User: The site I'm looking at poses an awkward chemical problem. It is mostly greasy, built from alanine-rich helix, bulky aliphatic and aromatic side chains, and loops that expose backbone polar groups. A binder has to cover the nonpolar surface snugly and still offer hydrogen bonds to those loops. The target is an SRPBCC family protein from Nocardia, and the binder is a nanobody, numbered sequentially along the chain.
Target sequence: MVHIHHRGEAAVPIEFAFEYMSDFDHLKDWLYGLQNAKLVGDVPHKQVGATYEGAARIGATLKAKVRITEIEQNRFLATESVSGFSFQSRWEFQELGPERGALIVDVDYQLPGGLAGRALGAAIEPFVAIAIRHTESKLRHALEERYRMRDAAV
Starting binder: QVQLQESGGGLVQAGGSLRLSCAASGNISGFNIMGWYRQAPGKEREFVASILRGGRTNYADSVKGRFTISRDNAKNTVYLQMNSLKPEDTAVYYCAVILVSFEPKLDYDIYWGQGTQVTVSS

Computed backbone of the complex, before any changes:
């Protein structure tokens, strides 16, 4: 089990950040390497049990089916893989001001063990670390740009 | 299936050098990792070094700075240059190919060569 913790800030209200990030139609705009995510199964969007199929290109193409495990409006959103690359993620949303928030991500992932585990870990870990850093940067840019332009058409 | 053929082992004095080679035959398309493991008498097989198709390497702490792994993708061949050899490096060295699959889940198959003996005398 490898754990990654990252804290970033965005110059937007927490409600704006949560609404954007919980709308998985926008995931490909900020989740590094994601090509798409499609709701599958019978549980609707934004509910515990909502499940999505998708693919990400991060060096190699990784396919996964991902399920929402926890969601609380404006506070946190958690997911876990149900097939493909094994991981769990949790986003926390903390208000720092009316137009400023902290976005905290925790990711836990596991690689197959055994004699190949050392070599596979060394192959994958740098790409995961890069993906987390780029995701944080893309997310902050996307949030702040959309917020700045929120009234442009009104 | 993947078959592996090692060569280059032998007897060498402490401080000497050897270069191991391992040619892979069969289908190694897709995401793969080539590497070297070793097993000393009475011990478990241990990781030595690995290399990705793109050239990124990883080494066990006990061999860093002394061993260099490289690969020739056109020949599907991996090499281990072993310098500054110590008696503790005495082992059977095994070539490995790790084939990674991403569907239905992340998993792997590992293929081994038959091994080549490296003996480092005092």
């Amino acid at each position: 089990m490898v754990h990654i913790h990252h804290r970033g800030e965005a110059a937007v209200p927490i409600e704006f950040a949560f609404e954007y990030m919980s709308d998985f139609d926008h995931l490909k705009d900020w989740l590094y390497g994601l090509q798409n995510a499609k709701l599958v199964g019978d549980v609707p969007h934004k509910q515990v049990g909502a499940t999505y199929e998708g693919a990400a290109r991060i060096g190699a193409t990784l396919k996964a089916k991902v399920r929402i495990t926890e969601i609380e409006q404006n506070r946190f959103l958690a997911t876990e893989s149900v097939s493909g690359f094994s991981f769990q993620s949790r986003w926390e949303f903390q208000e720092l001001g009316p137009e400023r928030g902290a976005l905290i991500v925790d990711v836990d992932y596991q690689l197959p063990g055994g004699l190949a585990g050392r070599a596979l870990g060394a192959a994958i870990e740098p790409f995961v670390a890069i993906a987390i850093r780029h995701t944080e940067s893309k997310l902050r840019h996307a949030l702040e740009e959309r917020y700045r332009m929120r009234d442009a058409a009104v | 299936q993947v078959q592996l053929q090692e060569s280059g082992g032998g007897l060498v004095q402490a401080g000497g050098s050897l270069r191991l080679s391992c040619a892979a035959s069969g289908n190694i398309s897709g995401f793969n990792i080539m590497g070297w493991y070793r097993q000393a008498p009475g011990k478990e097989r241990e990781f030595v070094a690995s290399i990705l198709r793109g050239g990124r390497t990883n080494y066990a702490d006990s061999v860093k700075g002394r061993f260099t792994i490289s690969r020739d993708n056109a020949k599907n061949t991996v090499y281990l240059q072993m310098n500054s050899l110590k008696p503790e490096d005495t082992a059977v060295y095994y070539c490995a190919v790790i084939l990674v699959s991403f569907e239905p889940k992340l998993d792997y198959d590992i293929y081994w060569g038959q091994g080549t003996q490296v003996t480092v005398s005092s």
How does this first template meet the surface?

Advisor: Mostly through its CDR loops. Binder Phe31, Ile33 and Leu52 lie on the target's helix around Ala119, Leu120 and Ala123, while Phe102 and Leu106 reach toward target Ala60, Leu62, Phe85 and Pro112. Tyr108 and Arg56 hydrogen-bond to target backbone. Every structure and verdict here is computed: the labels express how good an interface is predicted to be, and no experiment stands behind them.

User: Take glutamate 103 to asparagine, in CDR3. The glutamate forms a salt bridge with target Lys63. What happens?

Advisor: The substitution is predicted to strongly destabilize the complex, so the template stays. No dependable placement emerges for this variant, so there are no new contacts to read. Asparagine is uncharged and cannot keep the salt bridge, which probably contributes.

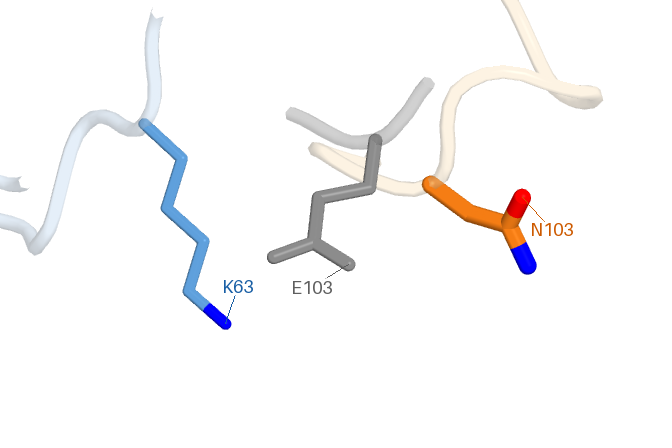
Close-up of glutamate 103 to asparagine on the earlier design's pose, with the old side chain gray, the new one orange and target Lys63 blue. Each close-up shows one of several predicted models, with close polar atoms joined by dashes; some don't hold up in repeat predictions, and the text doesn't count them.

User: Next, two substitutions together: serine 50 to threonine in CDR2 and proline 104 to glycine in CDR3. Ser50 only grazes target Ala119, and Pro104 shares a backbone hydrogen bond with target Gly84.

Advisor: This pair is predicted to stabilize the complex, and the variant becomes the template. Gly104 keeps the bond to Gly84 and adds one to target Ser86. Phe31 and Leu52 now reach target Phe127, and Phe102 reaches Phe85, although Glu103 no longer rests against Lys63. Glycine's freer backbone may help the loop settle, but the two changes came together, so neither can be credited alone.

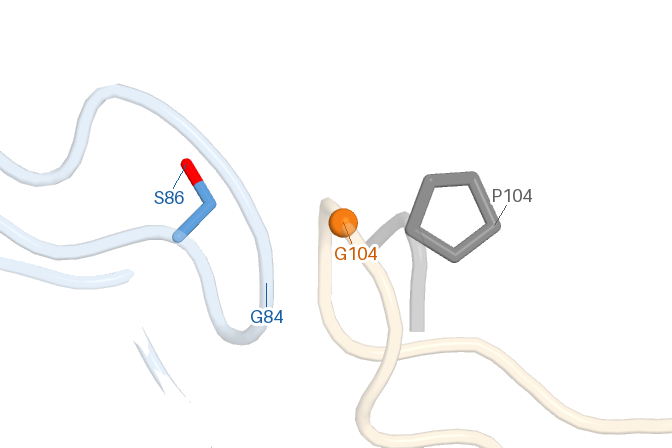
Close-up of proline 104 to glycine, with the old binder laid onto the new pose and target Gly84 and Ser86 drawn.

User: Now phenylalanine 102 to leucine, in CDR3. The ring touches target Ala60, Leu62 and Phe85.

Advisor: That is predicted to be very harmful, and the template is kept. Leu102 holds on to Ala60 alone, and Phe31 and Leu52 both lose Phe127. Leucine is greasy too, but smaller and not aromatic, so it likely fills this patch less well.

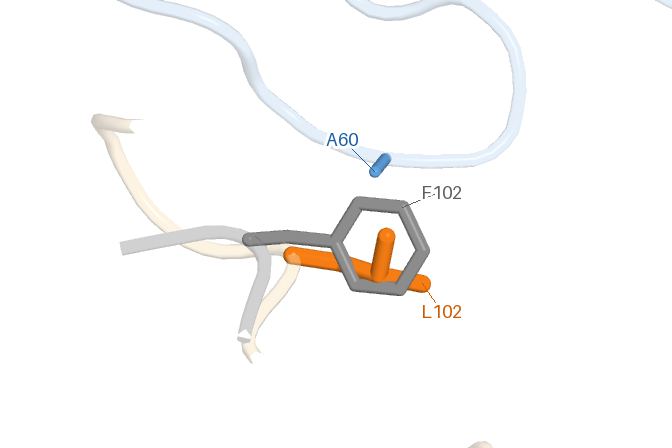
Close-up of phenylalanine 102 to leucine, with the old binder laid onto the new pose and target Ala60 drawn.

User: What about asparagine 58 to serine, in CDR2? Asn58 sits against target Ala122.

Advisor: Binding is predicted to diminish sharply, so the asparagine remains. Ser58 hardly reaches Ala122. Farther off, Gly104 loses its bond to Ser86, and Leu106 loses target Tyr109 and Leu120. Serine's shorter side chain may explain the local loss; the distant ones are harder to account for.

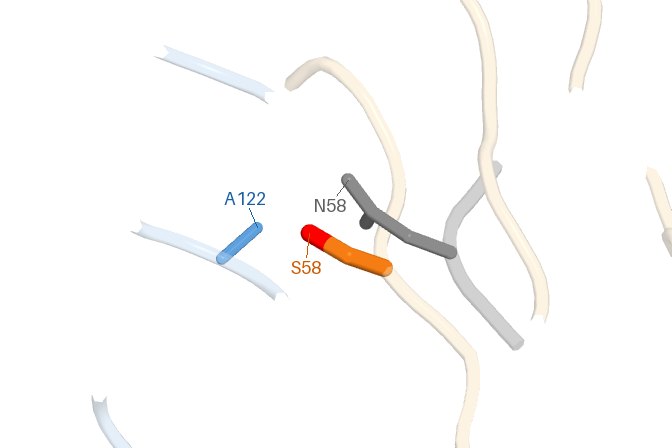
Close-up of asparagine 58 to serine, with target Ala122 drawn.

User: Leucine 106 to serine, then. In CDR3, Leu106 contacts target Phe85, Tyr109, Pro112 and Leu120.

Advisor: A large loss: the substitution is predicted to destabilize the complex severely, and the template does not change. The variant has no reliable predicted placement. Putting a small polar side chain where a greasy one met mostly nonpolar neighbors is the likely problem.

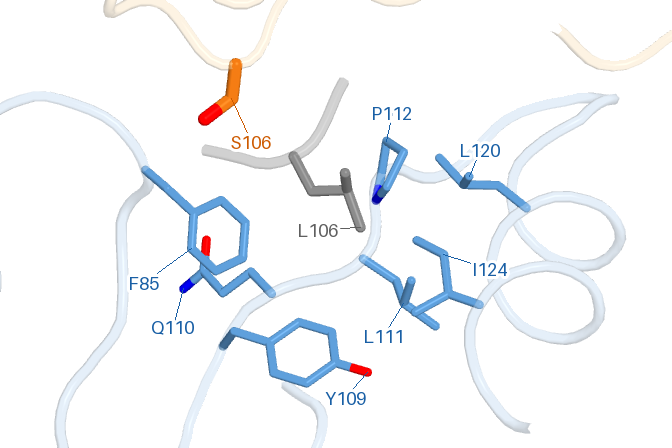
Close-up of leucine 106 to serine on the earlier design's pose, with target Phe85, Tyr109, Gln110, Leu111, Pro112, Leu120 and Ile124 drawn.

User: Isoleucine 98 to leucine looks mild. Ile98, in CDR3, touches target Ala116.

Advisor: Yet it is predicted to be very harmful, and Ile98 stays in the template. Again the model gives no trustworthy arrangement. The two side chains match in size and greasiness and differ only in branching, so the single contact with Ala116 doesn't explain so large a drop.

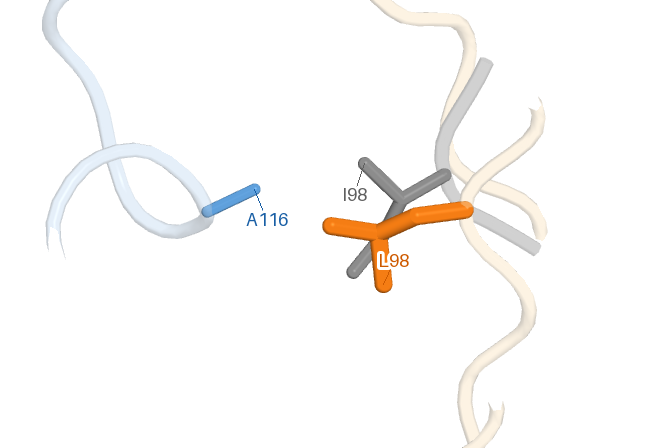
Close-up of isoleucine 98 to leucine, with target Ala116 drawn.

User: In CDR2, consider leucine 52 to phenylalanine. The leucine lies against target Ala123 and Phe127.

Advisor: This one is predicted to boost binding, and Phe52 enters the template. It meets the same two target residues, while neighboring Thr50 gains firmer contact with Ala119. A larger aromatic side chain plausibly covers more of this nonpolar surface.

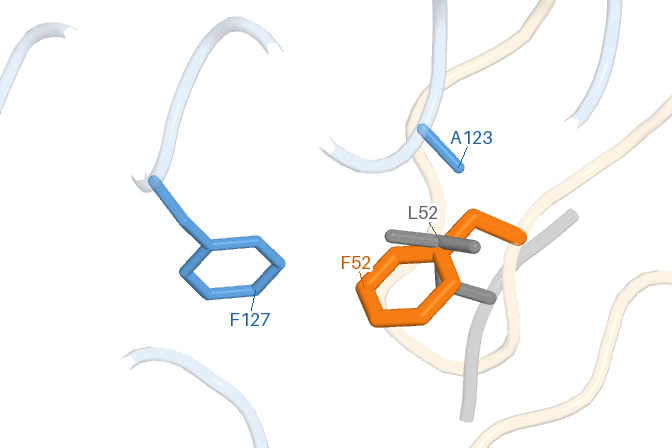
Close-up of leucine 52 to phenylalanine, with target Ala123 and Phe127 drawn.

User: Lysine 105 to leucine is next. In CDR3, Lys105 hydrogen-bonds to target Gln110 and rests against it.

Advisor: The complex is predicted to be strongly destabilized, so Lys105 is retained. The variant has no dependable pose. Leucine's side chain cannot hydrogen-bond, so a polar partner is probably left unsatisfied.

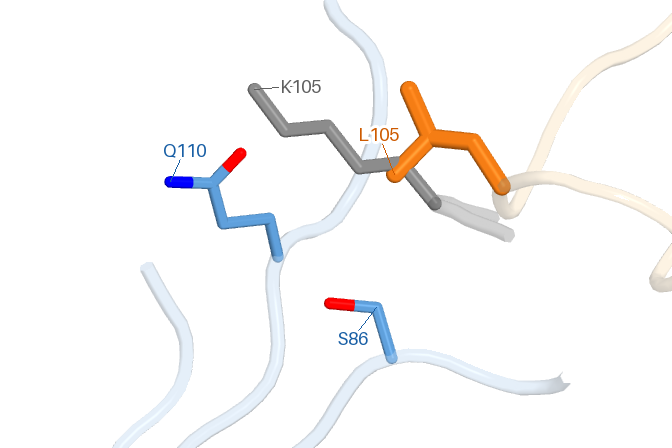
Close-up of lysine 105 to leucine on the earlier design's pose, with target Ser86 and Gln110 drawn.

User: And a double variant at the same turn: glycine 104 to phenylalanine with lysine 105 to asparagine? Gly104 has backbone hydrogen bonds with target Gly84 and Ser86, and Lys105 has its bond to Gln110.

Advisor: Together they are predicted to be very harmful, and the template is unchanged. No placement can be relied on. A bulky ring in place of glycine may crowd the loop, and asparagine is shorter than lysine, but nothing here separates the two effects.

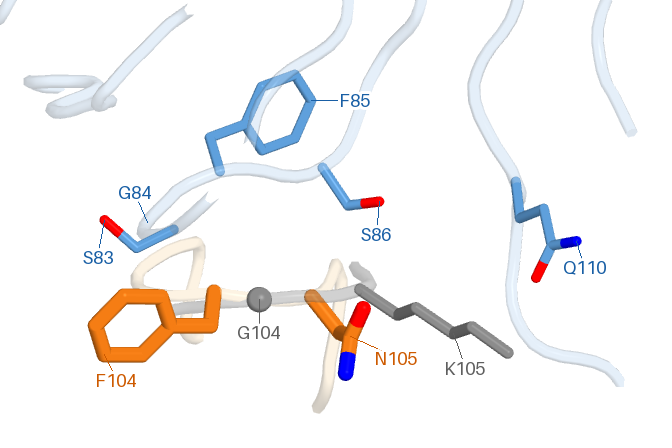
Close-up of glycine 104 to phenylalanine and lysine 105 to asparagine on the earlier design's pose, with target Ser83, Gly84, Phe85, Ser86 and Gln110 drawn.

User: Back to position 106: leucine to isoleucine. The leucine now touches target Phe85, Tyr109, Pro112, Leu120 and Ile124.

Advisor: Here the substitution is predicted to be helpful, and Ile106 joins the template. It keeps all five neighbors and adds target Leu111, while Phe102 gains Ile124. Since size and greasiness are unchanged, the different branching may simply suit this pocket better.

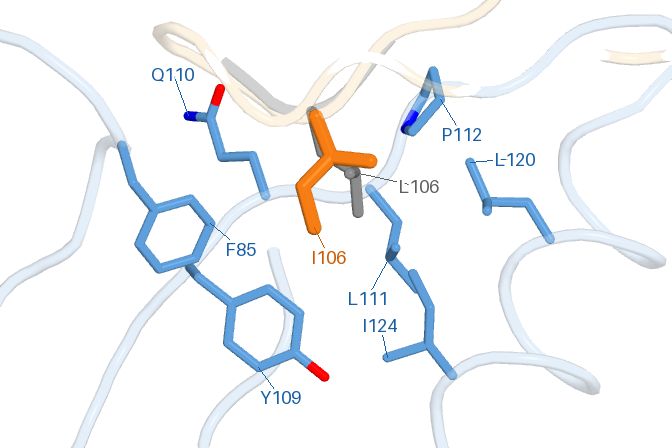
Close-up of leucine 106 to isoleucine, with target Phe85, Tyr109, Gln110, Leu111, Pro112, Leu120 and Ile124 drawn.

User: Threonine 50 to valine, in CDR2? Thr50 sits against target Ala119.

Advisor: Binding is predicted to diminish, though less drastically than in many of the other variants, and Thr50 stays. Val50 still meets Ala119, Phe31 adds target Gly59 and Asn58 adds Ala122. Valine lacks threonine's hydroxyl, but the contacts don't show why that should matter.

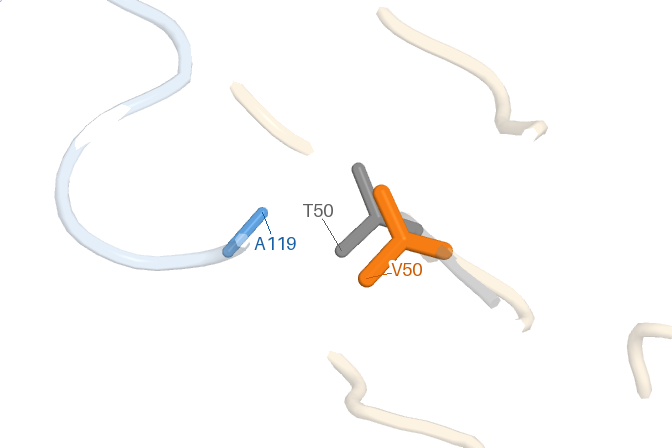
Close-up of threonine 50 to valine, with target Ala119 drawn.

User: Phenylalanine 102 to proline: the ring currently touches target Ala60, Leu62, Phe85 and Ile124.

Advisor: It is predicted to destabilize the complex badly, leaving the template as it was. The model finds no dependable pose. Proline is smaller and has no aromatic ring, so it probably cannot cover the same patch.

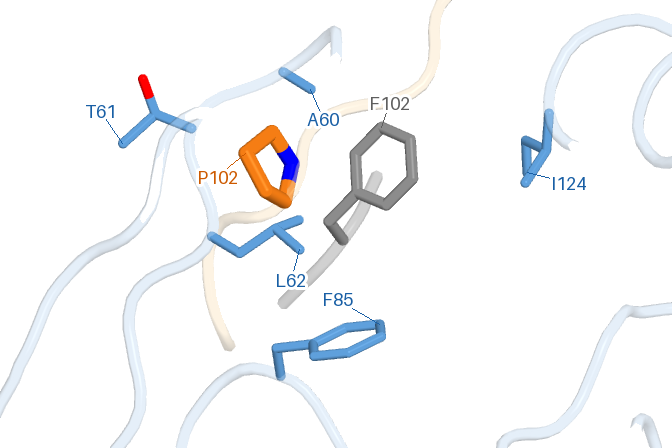
Close-up of phenylalanine 102 to proline on the earlier design's pose, with target Ala60, Thr61, Leu62, Phe85 and Ile124 drawn.

User: Two at once: threonine 50 to serine and phenylalanine 102 to leucine. Thr50 contacts target Ala119, and Phe102 has the same four neighbors as before.

Advisor: The pair is predicted to be very harmful, so neither is carried forward. Ser50 still touches Ala119, but Leu102 keeps only Leu62, and Tyr108 loses hydrogen bonds to the backbone of target Leu115 and Ala116. Leucine 102 also did badly alone on an earlier template, which fits a need for the larger ring; the serine's share is unknown.

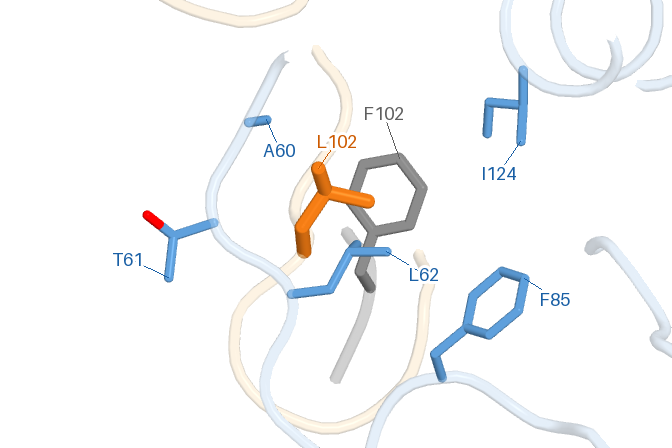
Close-up of phenylalanine 102 to leucine, with target Ala60, Thr61, Leu62, Phe85 and Ile124 drawn.

User: In CDR1, phenylalanine 31 to tyrosine adds just a hydroxyl. Phe31 lies against target Ala123, Ile124 and Phe127.

Advisor: Even so, the substitution is predicted to diminish binding greatly, and Phe31 stays. On paper Tyr31 looks well placed: it touches Gly59, Ala60, Ile124 and Phe127 and hydrogen-bonds to the backbone of Ala123. The contacts therefore don't explain the result. One possibility is the cost of placing a polar hydroxyl in largely greasy surroundings.

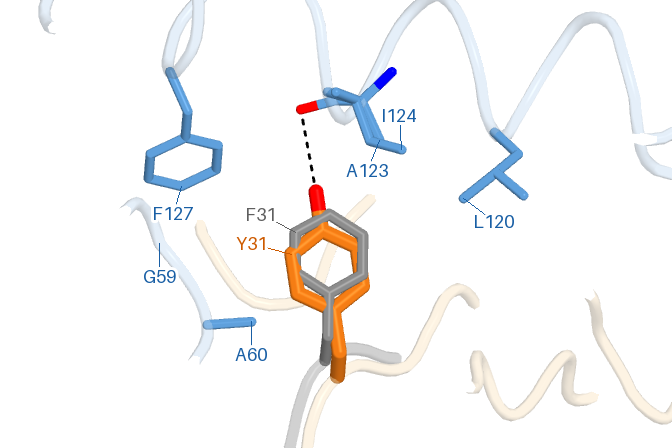
Close-up of phenylalanine 31 to tyrosine, with target Gly59, Ala60, Leu120, Ala123, Ile124 and Phe127 drawn.

User: Would isoleucine 106 to phenylalanine fill its pocket further? The isoleucine touches target Phe85, Tyr109, Leu111, Pro112, Leu120 and Ile124.

Advisor: The prediction is strong destabilization, and Ile106 remains in the template. Phe106 keeps Phe85, Leu111 and Pro112 but loses the other three. Nearby, Phe102 gives up Phe85 and Ile124, and Gly104 its bond to Ser86. The ring is probably too large for this spot.

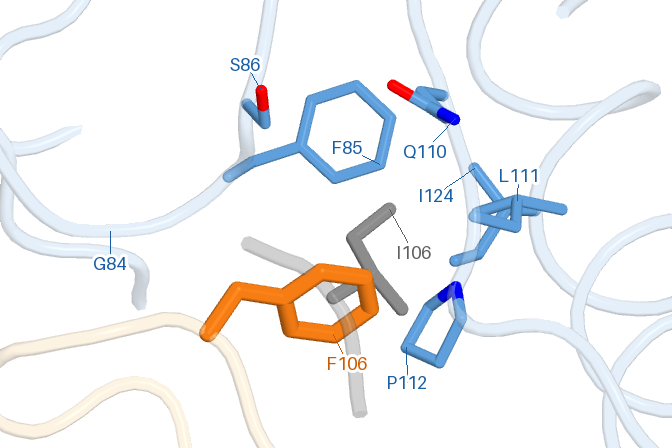
Close-up of isoleucine 106 to phenylalanine, with target Gly84, Phe85, Ser86, Gln110, Leu111, Pro112 and Ile124 drawn.

User: Phenylalanine 102 to alanine, which removes the ring that meets target Ala60, Leu62, Phe85 and Ile124?

Advisor: This is predicted to be very harmful, and the template stands. Ala102 only skims Ala60, Thr61 and Leu62. Gly104 also loses its bond to Ser86, and Lys105 its bond to Gln110. A tiny side chain likely leaves much of the greasy patch uncovered.

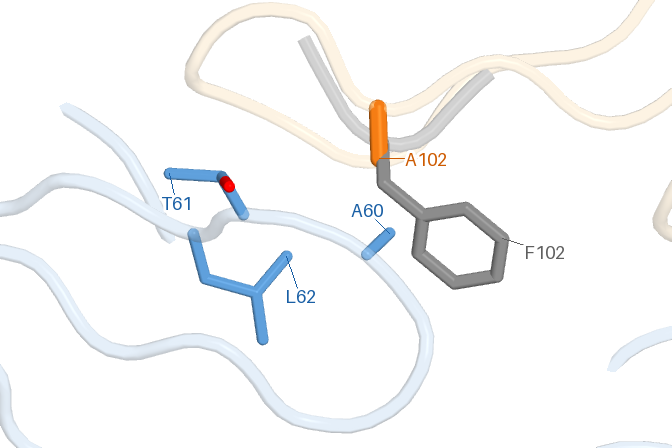
Close-up of phenylalanine 102 to alanine, with the old binder laid onto the new pose and target Ala60, Thr61 and Leu62 drawn.

User: Isoleucine 33 to leucine, in CDR1. Ile33 contacts target Leu120 and Ala123.

Advisor: The complex is predicted to be stabilized, and Leu33 enters the template. It touches Ala119 and Ala123, while Phe31 takes up contact with Leu120. Both side chains are equally greasy, so a better fit from the changed branching is a reasonable guess.

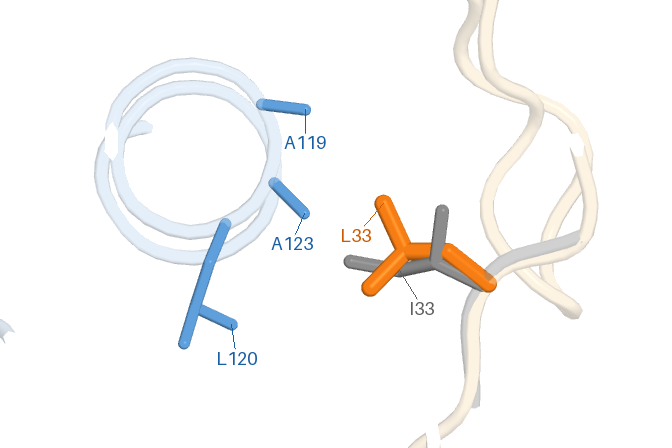
Close-up of isoleucine 33 to leucine, with target Ala119, Leu120 and Ala123 drawn.

User: Finally, phenylalanine 31 to leucine. Phe31 now meets target Ala60, Leu120, Ala123, Ile124 and Phe127.

Advisor: It is predicted to be harmful, plainly but not extremely, and Phe31 is kept. Leu31 retains only Ala60. The smaller, non-aromatic side chain probably cannot span the same surface.

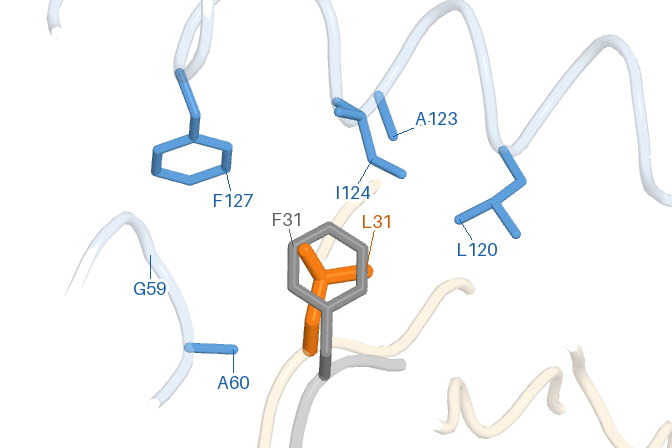
Close-up of phenylalanine 31 to leucine, with target Gly59, Ala60, Leu120, Ala123, Ile124 and Phe127 drawn.

User: So which design comes out on top, and what does this target want from a binder?

Advisor: The best is the template with Leu33, Thr50, Phe52, Gly104 and Ile106, predicted to bind far better than the starting design.
Final binder: QVQLQESGGGLVQAGGSLRLSCAASGNISGFNLMGWYRQAPGKEREFVATIFRGGRTNYADSVKGRFTISRDNAKNTVYLQMNSLKPEDTAVYYCAVILVSFEGKIDYDIYWGQGTQVTVSS

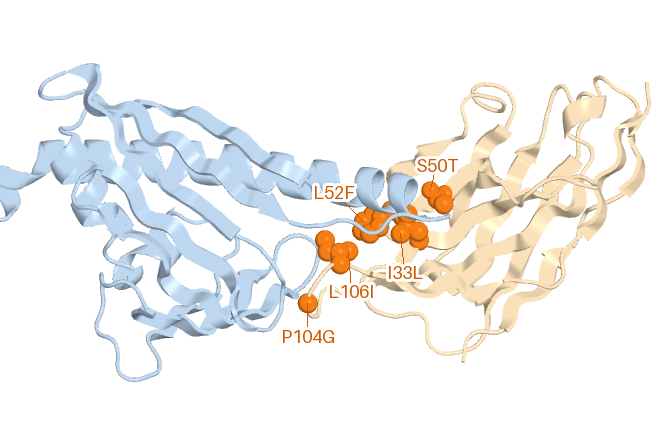
The whole final complex, with the target pale blue, the binder pale orange and the side chains that differ from the start shown as orange spheres.

User: And the lessons, position by position?

Advisor: The predictions favor large aromatic side chains over the target's greasy patches. Phe31 outdoes tyrosine and leucine, Phe52 outdoes leucine, and Phe102 outdoes alanine, proline and leucine. Avoid shrinking these rings, or adding a hydroxyl at 31.

Elsewhere, the exact aliphatic shape seems to matter. Isoleucine is favored at 98 and 106, and leucine at 33. Position 106 tolerates neither a polar serine nor a bulky phenylalanine.

The loops want polar partners. Lys105 is favored for its hydrogen bond to target Gln110, and leucine there is costly. Gly104 pairs with the backbone of Gly84 and Ser86, but its benefit arrived alongside Thr50, and phenylalanine 104 was tried only with asparagine 105. Thr50 is favored over valine, for reasons the contacts don't reveal.

Two lessons are shakier. Asn58 is preferred to serine, yet its contact with Ala122 comes and goes between templates. Glu103 beat asparagine in the starting design, but the final interface shows no contact between it and Lys63, so the value of that charge there is uncertain.